# Mutating a minibinder against a flavin reductase like protein

The target is a flavin reductase like domain-containing protein from Sphingomonadaceae.

Target sequence: MFRQSMRRLASSVSVVACLADGEWVGMSATSVTSLTMDPPALLVCVNKQASMAAHLTLGMHFSVNLLNREHEGLSAAFGSSKLRAERFKDGGWAAGSSGVPVMGEALAAIECTVDKMVEYGSHVIVIGRVEEVRMGNEAHPLVYFDGKYR

Starting binder: SDAVEALRRDPEFQAQFGFLRDWIEENAKSDEHARQIMERAADAIADQMNNDDLYDALMEELEEYLRRRNQ

A model of the two together, with the target as the first chain:
């Protein structure tokens, strides 16, 4: 089907990050999409197995940090529990206005509040209301396609 | 199709649709805006779940909802 073939096109990579009991946590994601610009809102699907999933409840804050090609290693660290200690070392992470980790080197860093969430299958579907946007330097986006970074 | 109809009868699917519909009710400015929001949501969800029938089910539920609302 044509729509199915279009879905196999490249997806940009983000790190979704938040606070879990005062600790910075995050995961890599390719499911982030803009829902509308007015009001500014986005949707992300988070695997229930991710430690951060339990912390994405109504009114909680999170960030979406768009990666560039130089961040392949950073993205891999957020995809592996073995590399947990490496996750926030690179990328210029700092606390944002809401206290969540915000990536200074990101193509864009978006601070959100959870506006709505629902469980569906193995995932939690989260709609975030955008509170702040920090634009970074222009760079080639990190893309994930066919099991590989590009 | 039979798979799309089975999804639309699934209570978990209906809860997900209700979640999206309620958000759209509060935030969309027109039927066309509602469709654009649902297209983006359904694309992301269907891709994440690796289930193309989910996209079609969400869009069909939205179109039926909009049709009823405009009667």

All structures and outcomes here are computed predictions, and none has been tested by experiment.

Round 1. The binder gets glycine in place of Ala42 and leucine in place of Ile45, both in its third helix. Ala42 has no lasting contact with the target, while Ile45 rests against the target's Leu43 and Ile125. The variant comes out far behind the starting design in the prediction, with no reliable binding pose. Glycine may loosen the helix, or leucine's different branching may fit the hydrophobic patch poorly, but the two effects cannot be separated.

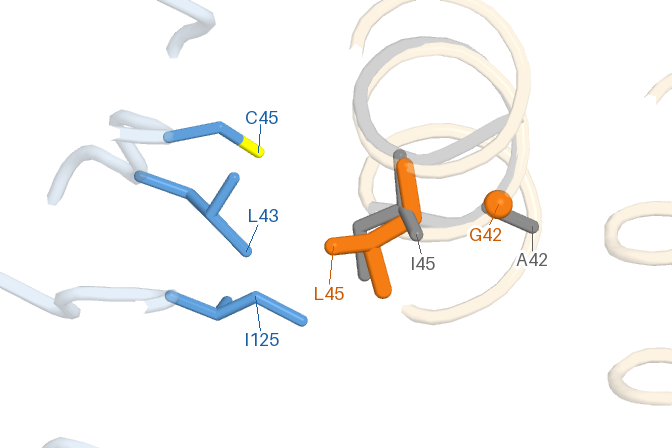
Leucine in place of Ile45 and glycine in place of Ala42, laid onto the earlier pose near the target's Leu43, Cys45 and Ile125, with old side chains gray, new ones orange and target residues blue. These views use one predicted model apiece and draw its polar contacts as dashes; the text counts only contacts that most of the models share.

Round 2. Lysine goes in place of Asn50, a binder loop residue that makes no regular contact with the target. In the prediction, this design comes out ahead. The lysine makes no regular contact either, so the interface offers no explanation. Lys50 is carried forward in what is now the best design so far.

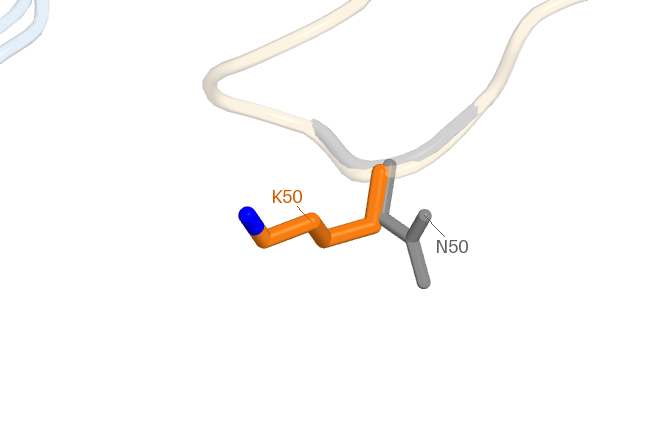
Lysine in place of Asn50, with no target residue near enough to draw.

Round 3. Next is glutamate in place of Arg40, in the binder's third helix. The arginine hydrogen bonds to the backbone of the target's Ser34 and lies against its Leu35. This mutation comes out far behind in the prediction, and the binder cannot be placed with confidence. Glutamate is shorter, oppositely charged and unable to donate a hydrogen bond, so it probably cannot take over the arginine's hold on that strand.

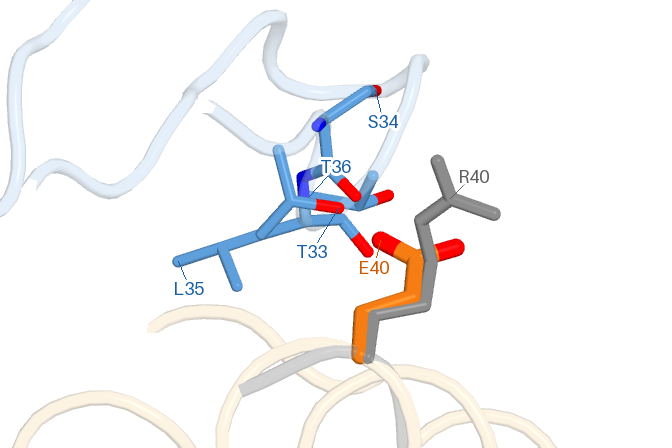
Glutamate in place of Arg40, laid onto the earlier pose beside the target's Thr33, Ser34, Leu35 and Thr36.

Round 4. The binder's first helix receives alanine in place of Glu5, which stays clear of the target. The prediction puts the variant about level with the best design so far. Alanine also stays clear, suggesting that the interface does not depend on this side chain. Glu5 is kept.

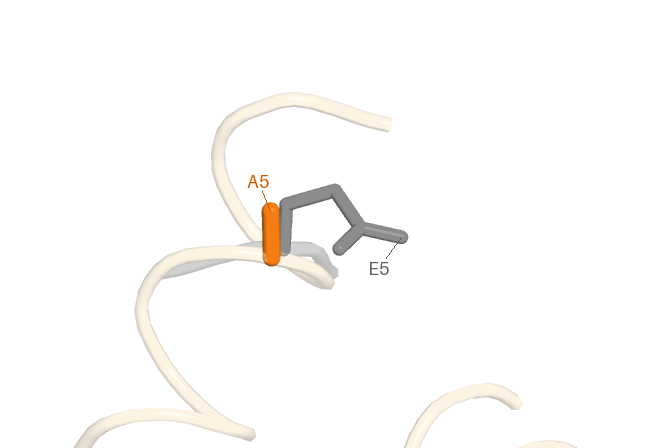
Alanine in place of Glu5, with no target residue within drawing range.

Round 5. Two mutations arrive together: arginine in place of Gln36 in the binder's third helix, and glutamate in place of Asp52 in its fourth. Gln36 has no stable target contact, and Asp52 only grazes the target's Gln4. The pair comes out far behind in the prediction and yields no trustworthy pose. Such sparse contacts do not account for the loss, and either mutation could be responsible.

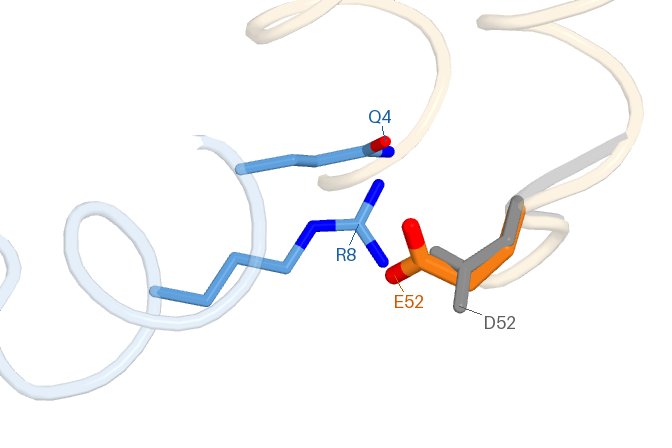
Glutamate in place of Asp52, laid onto the earlier pose near the target's Gln4 and Arg8.

Round 6. This round puts glutamate in place of Lys29, a binder loop residue that forms a salt bridge with the target's Asp38. The result is far behind the best design so far, with no dependable pose predicted. The likely reason is electrostatic: reversing the charge turns an attractive pair into two acids facing each other.

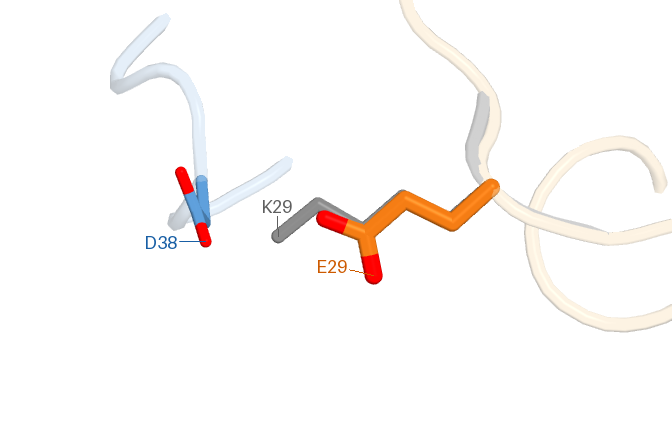
Glutamate in place of Lys29, laid onto the earlier pose next to the target's Asp38.

Round 7. In the binder's fourth helix, glutamate goes in place of Leu54, which leans on the target's Tyr120. The prediction leaves this variant far behind and finds no convincing pose. Leucine offers a nonpolar surface to the aromatic ring, and losing that surface is a plausible cause. It may also help hold the binder's own helices together.

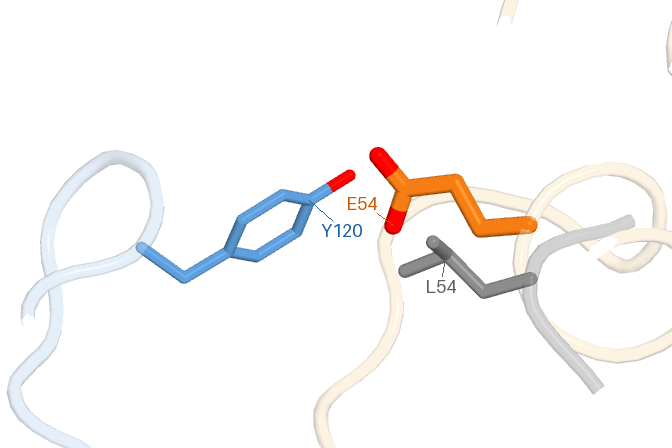
Glutamate in place of Leu54, laid onto the earlier pose beside the target's Tyr120.

Round 8. The binder's second helix takes aspartate in place of Gly18 and glutamate in place of Asp22. Gly18 has no lasting target contact, and Asp22 just brushes the target's Lys116. Together they come out ahead in the prediction. Asp18 remains out of contact, but Glu22 now lies along Lys116 and forms a salt bridge with it. Glutamate's extra methylene plausibly supplies the reach, although replacing a glycine could also steady the helix, so neither mutation gets sole credit. Both are carried forward.

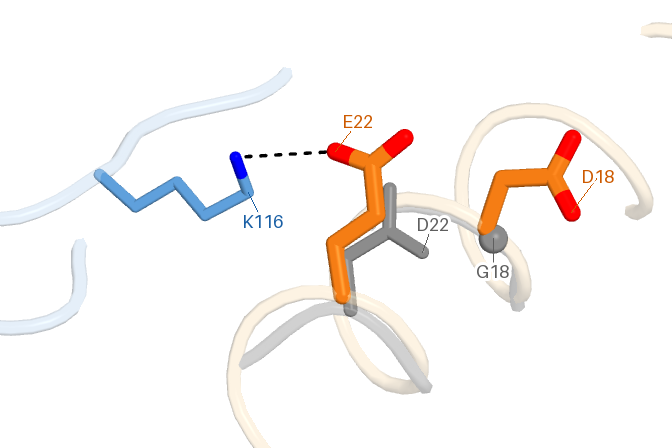
Glutamate in place of Asp22 and aspartate in place of Gly18, shown with the target's Lys116.

Round 9. Here the mutation is arginine in place of Ala44, a small residue in the binder's third helix that sits against the target's Thr33. It comes out far behind in the prediction, without a credible pose. The helix runs close to a target strand here, and a long, charged side chain probably has trouble finding both room and a partner.

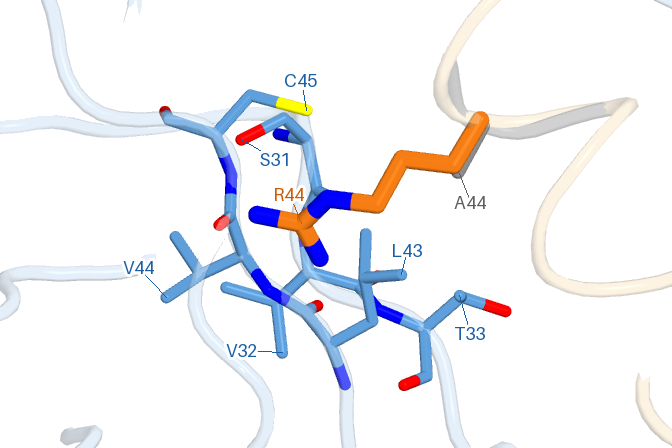
Arginine in place of Ala44, laid onto the earlier pose among the target's Ser31, Val32, Thr33, Leu43, Val44 and Cys45.

Round 10. Valine goes in place of Leu20, in the binder's second helix, where the leucine lightly touches the target's Leu43 and Ile127. The prediction has this design far behind. Valine no longer reaches the target, and the binder's Arg40 loses its hydrogen bond to the backbone of target Ser34. New contacts from the binder's Trp23, Lys29 and Gln48 to the target's Pro39, Asp38 and Ser31, respectively, do not make up the difference. The shorter side chain may leave a gap between the helices and the target, shifting how the binder sits.

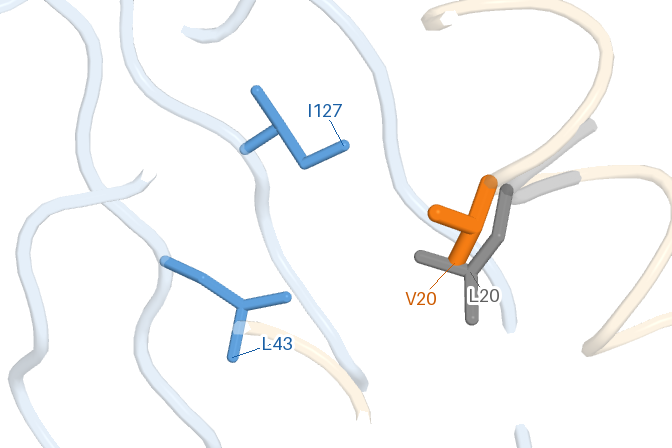
Valine in place of Leu20, shown with the target's Leu43 and Ile127.

Round 11. The binder now gets leucine in place of Glu12. This second-helix glutamate rests on the target's Tyr120 and hydrogen bonds to the backbone of its Gly121. Compared with the best design so far, the variant comes out far behind, and its predicted placement is unreliable. Leucine could still cover a ring but cannot accept a hydrogen bond, which suggests that the polar link matters.

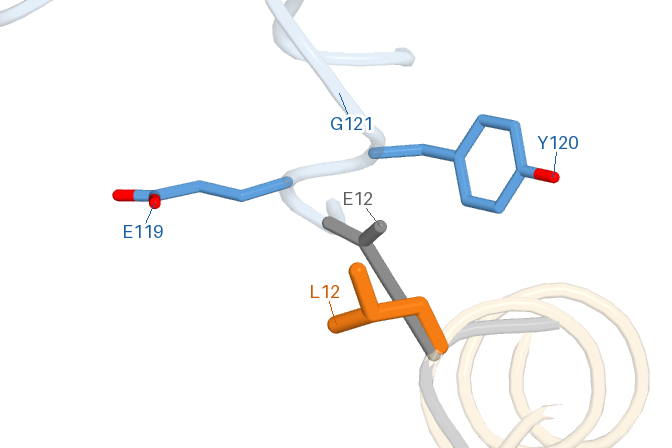
Leucine in place of Glu12, laid onto the earlier pose by the target's Glu119, Tyr120 and Gly121.

Round 12. Glycine is tried in place of Leu54, the binder's fourth-helix contact with target Tyr120. This comes out far behind in the prediction, with no well-defined pose. An acidic side chain and no side chain at all fare similarly here, so the common cause is probably the missing hydrophobic bulk of leucine.

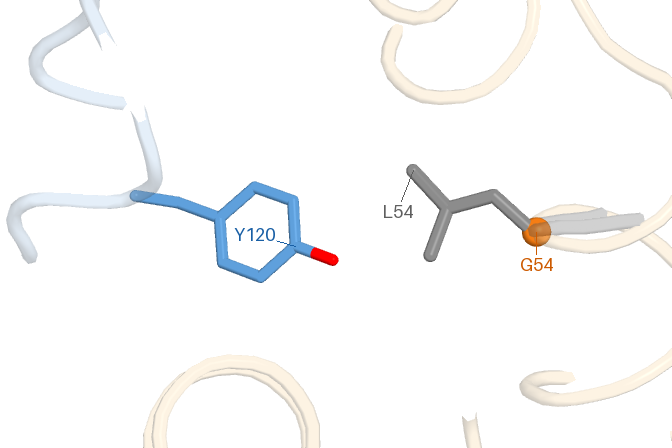
Glycine in place of Leu54, laid onto the earlier pose near the target's Tyr120.

Round 13. The second helix of the binder takes valine in place of Gln16, which lies against the target's Tyr120 and Ile125. The prediction puts the new design ahead. Valine touches the same residues, so the gain seems to lie in the kind of contact. A compact nonpolar group should suit this greasy surface better than an amide that makes no hydrogen bond to the target. Val16 joins the best design so far.

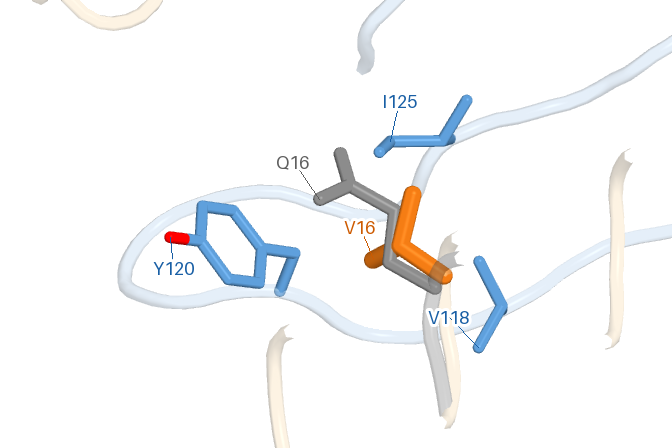
Valine in place of Gln16, shown with the target's Val118, Tyr120 and Ile125.

Round 14. Serine goes in place of the binder's Ala41, a third-helix residue in faint contact with the target's Leu35 and Leu43. The two designs come out about even in the prediction. Serine keeps those faint contacts. Nearby, the binder's Asp43 switches its salt bridge from the target's Arg7 to Arg3, and the binder's Asp47 picks up Arg7. Either small side chain appears to fit, and the alanine stays.

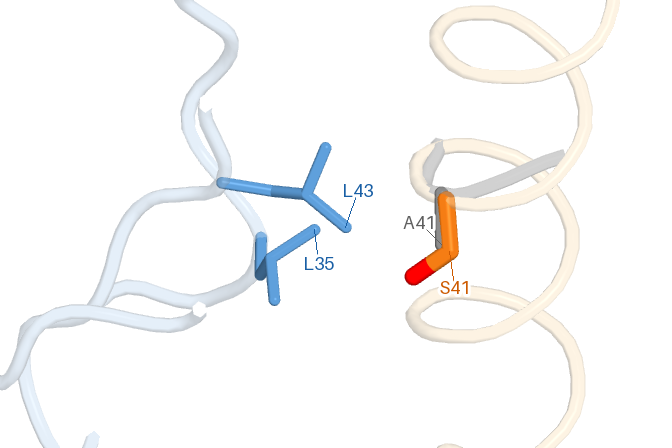
Serine in place of the binder's Ala41, shown with the target's Leu35 and Leu43.

Round 15. This time it is leucine in place of Phe13, which skims the target's Tyr120 from the binder's second helix. The predicted standing is essentially unchanged. Leucine skims the same ring, while the binder's Arg40 loses a hydrogen bond to target Thr33. An aromatic side chain seems unnecessary for so light a contact, but the mutation brings no gain and is not kept.

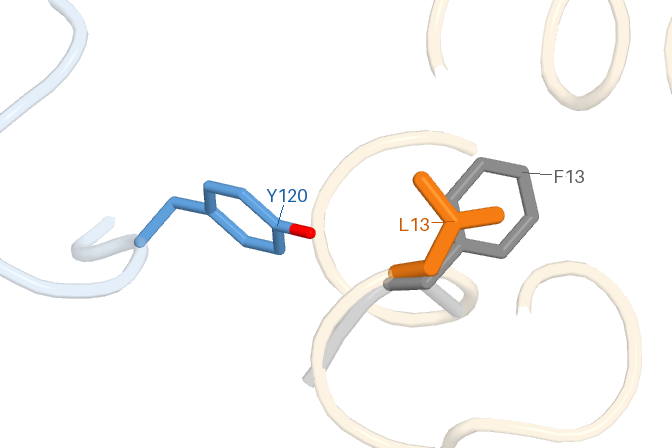
Leucine in place of Phe13, shown with the target's Tyr120.

Round 16. The binder gets tyrosine in place of Phe19, whose ring extends from the second helix across the target's Lys116, Met117, Val118, Ile125 and Ile127. The variant comes out behind in the prediction. Tyrosine keeps that packing and adds hydrogen bonds to the backbone of Lys116, Ile125 and Ile127, and the binder's Asp47 pairs with target Arg7. However, the binder's Glu22 stops packing against Lys116, and its Arg40 loses hydrogen bonds to target Thr33 and Ser34. Burying the hydroxyl may cost more than its new bonds return, or may nudge the binder out of position. Phe19 stays.

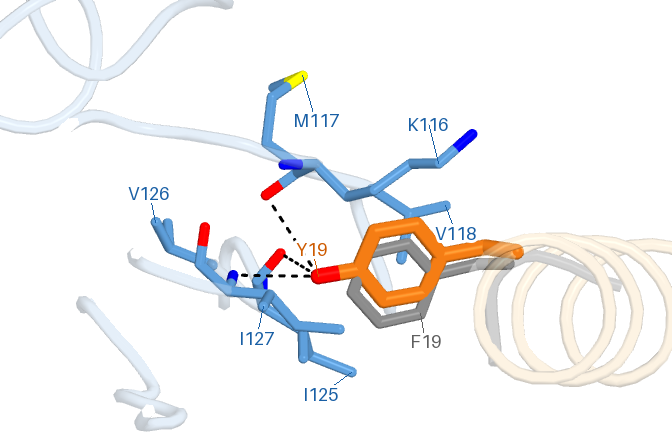
Tyrosine in place of Phe19, shown with the target's Lys116, Met117, Val118, Ile125, Val126 and Ile127.

Round 17. Isoleucine goes in place of Ala44, the third-helix binder residue against target Thr33. In the prediction it comes out level with the best design so far. Isoleucine touches the target's Ser31 as well as Thr33, and the binder's Gln48 and Met49 gain packing against target Ser31 and Ile125, respectively. Meanwhile Gln48 lets go of the target's His123, and binder Arg40 loses its hydrogen bond to Thr33. The gains and losses appear to cancel, so alanine is retained. Since some bulk is tolerated, arginine's earlier trouble probably came from its length or charge.

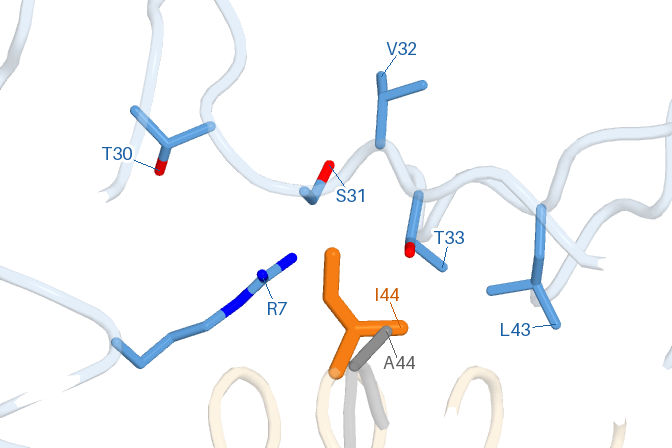
Isoleucine in place of Ala44, shown with the target's Arg7, Thr30, Ser31, Val32, Thr33 and Leu43.

Round 18. Asparagine in place of Lys50 restores the binder's original loop residue, at a position with no regular target contact. The prediction shows about a tie. Asparagine stays off the target too, while the binder's Asp47 gains a salt bridge to target Arg7 and its Arg40 loses the hydrogen bond to target Thr33. Lys50 is kept, but its advantage in round 2 looks uncertain, or dependent on the rest of the sequence.

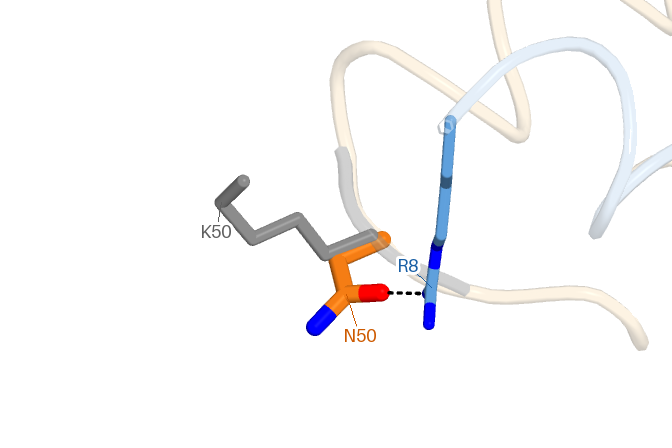
Asparagine in place of Lys50, shown with the target's Arg8.

The best design overall is the one from round 13, which carries Val16, Asp18, Glu22 and Lys50. It comes out far ahead of the starting design in the prediction, and its interface is modelled with confidence.

Final binder: SDAVEALRRDPEFQAVFDFLREWIEENAKSDEHARQIMERAADAIADQMKNDDLYDALMEELEEYLRRRNQ

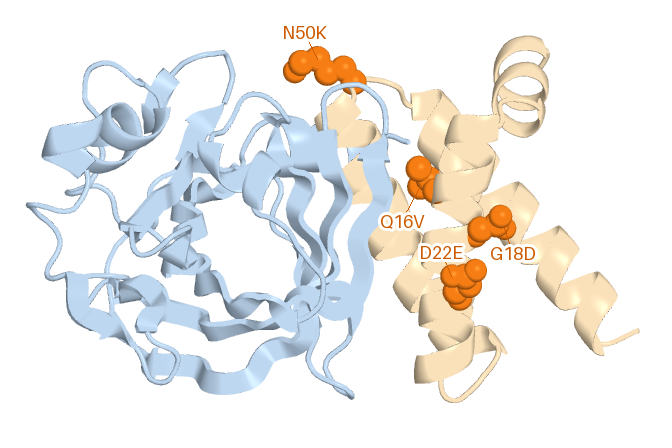
The whole final complex, with the target pale blue, the binder pale orange and the side chains that differ from the start as orange spheres.

The predictions favor a binder that covers the target's hydrophobic strands with well-fitted nonpolar side chains. On the binder, that means phenylalanine at 19 over target Val118, Ile125 and Ile127, valine at 16 against Tyr120 and Ile125, leucine at 54 on Tyr120, and leucine at 20. The binder's Ile45 also sits in this patch, though it was only changed as part of a pair. Its Trp23, Asn27, His33, Ile37, Gln48 and Met49 fill out the modelled interface but were never mutated.

Around that core, the predictions favor polar groups with specific partners: binder Glu12 for the backbone of target Gly121, and binder Arg40 for target Thr33 and Ser34. Glutamate at binder position 22 reaches target Lys116 and is favored together with Asp18. Lysine is preferred to glutamate at 29, near target Asp38, even though that salt bridge comes and goes between models.

The changes to avoid, according to the predictions, are reversing the binder's charge at 29 or 40, removing hydrophobic bulk at 20 or 54, losing the hydrogen bond acceptor at 12, adding a hydroxyl at 19 and putting arginine at 44. Binder positions 5, 13, 41 and 50 appear more forgiving, and 44 accepts either alanine or isoleucine.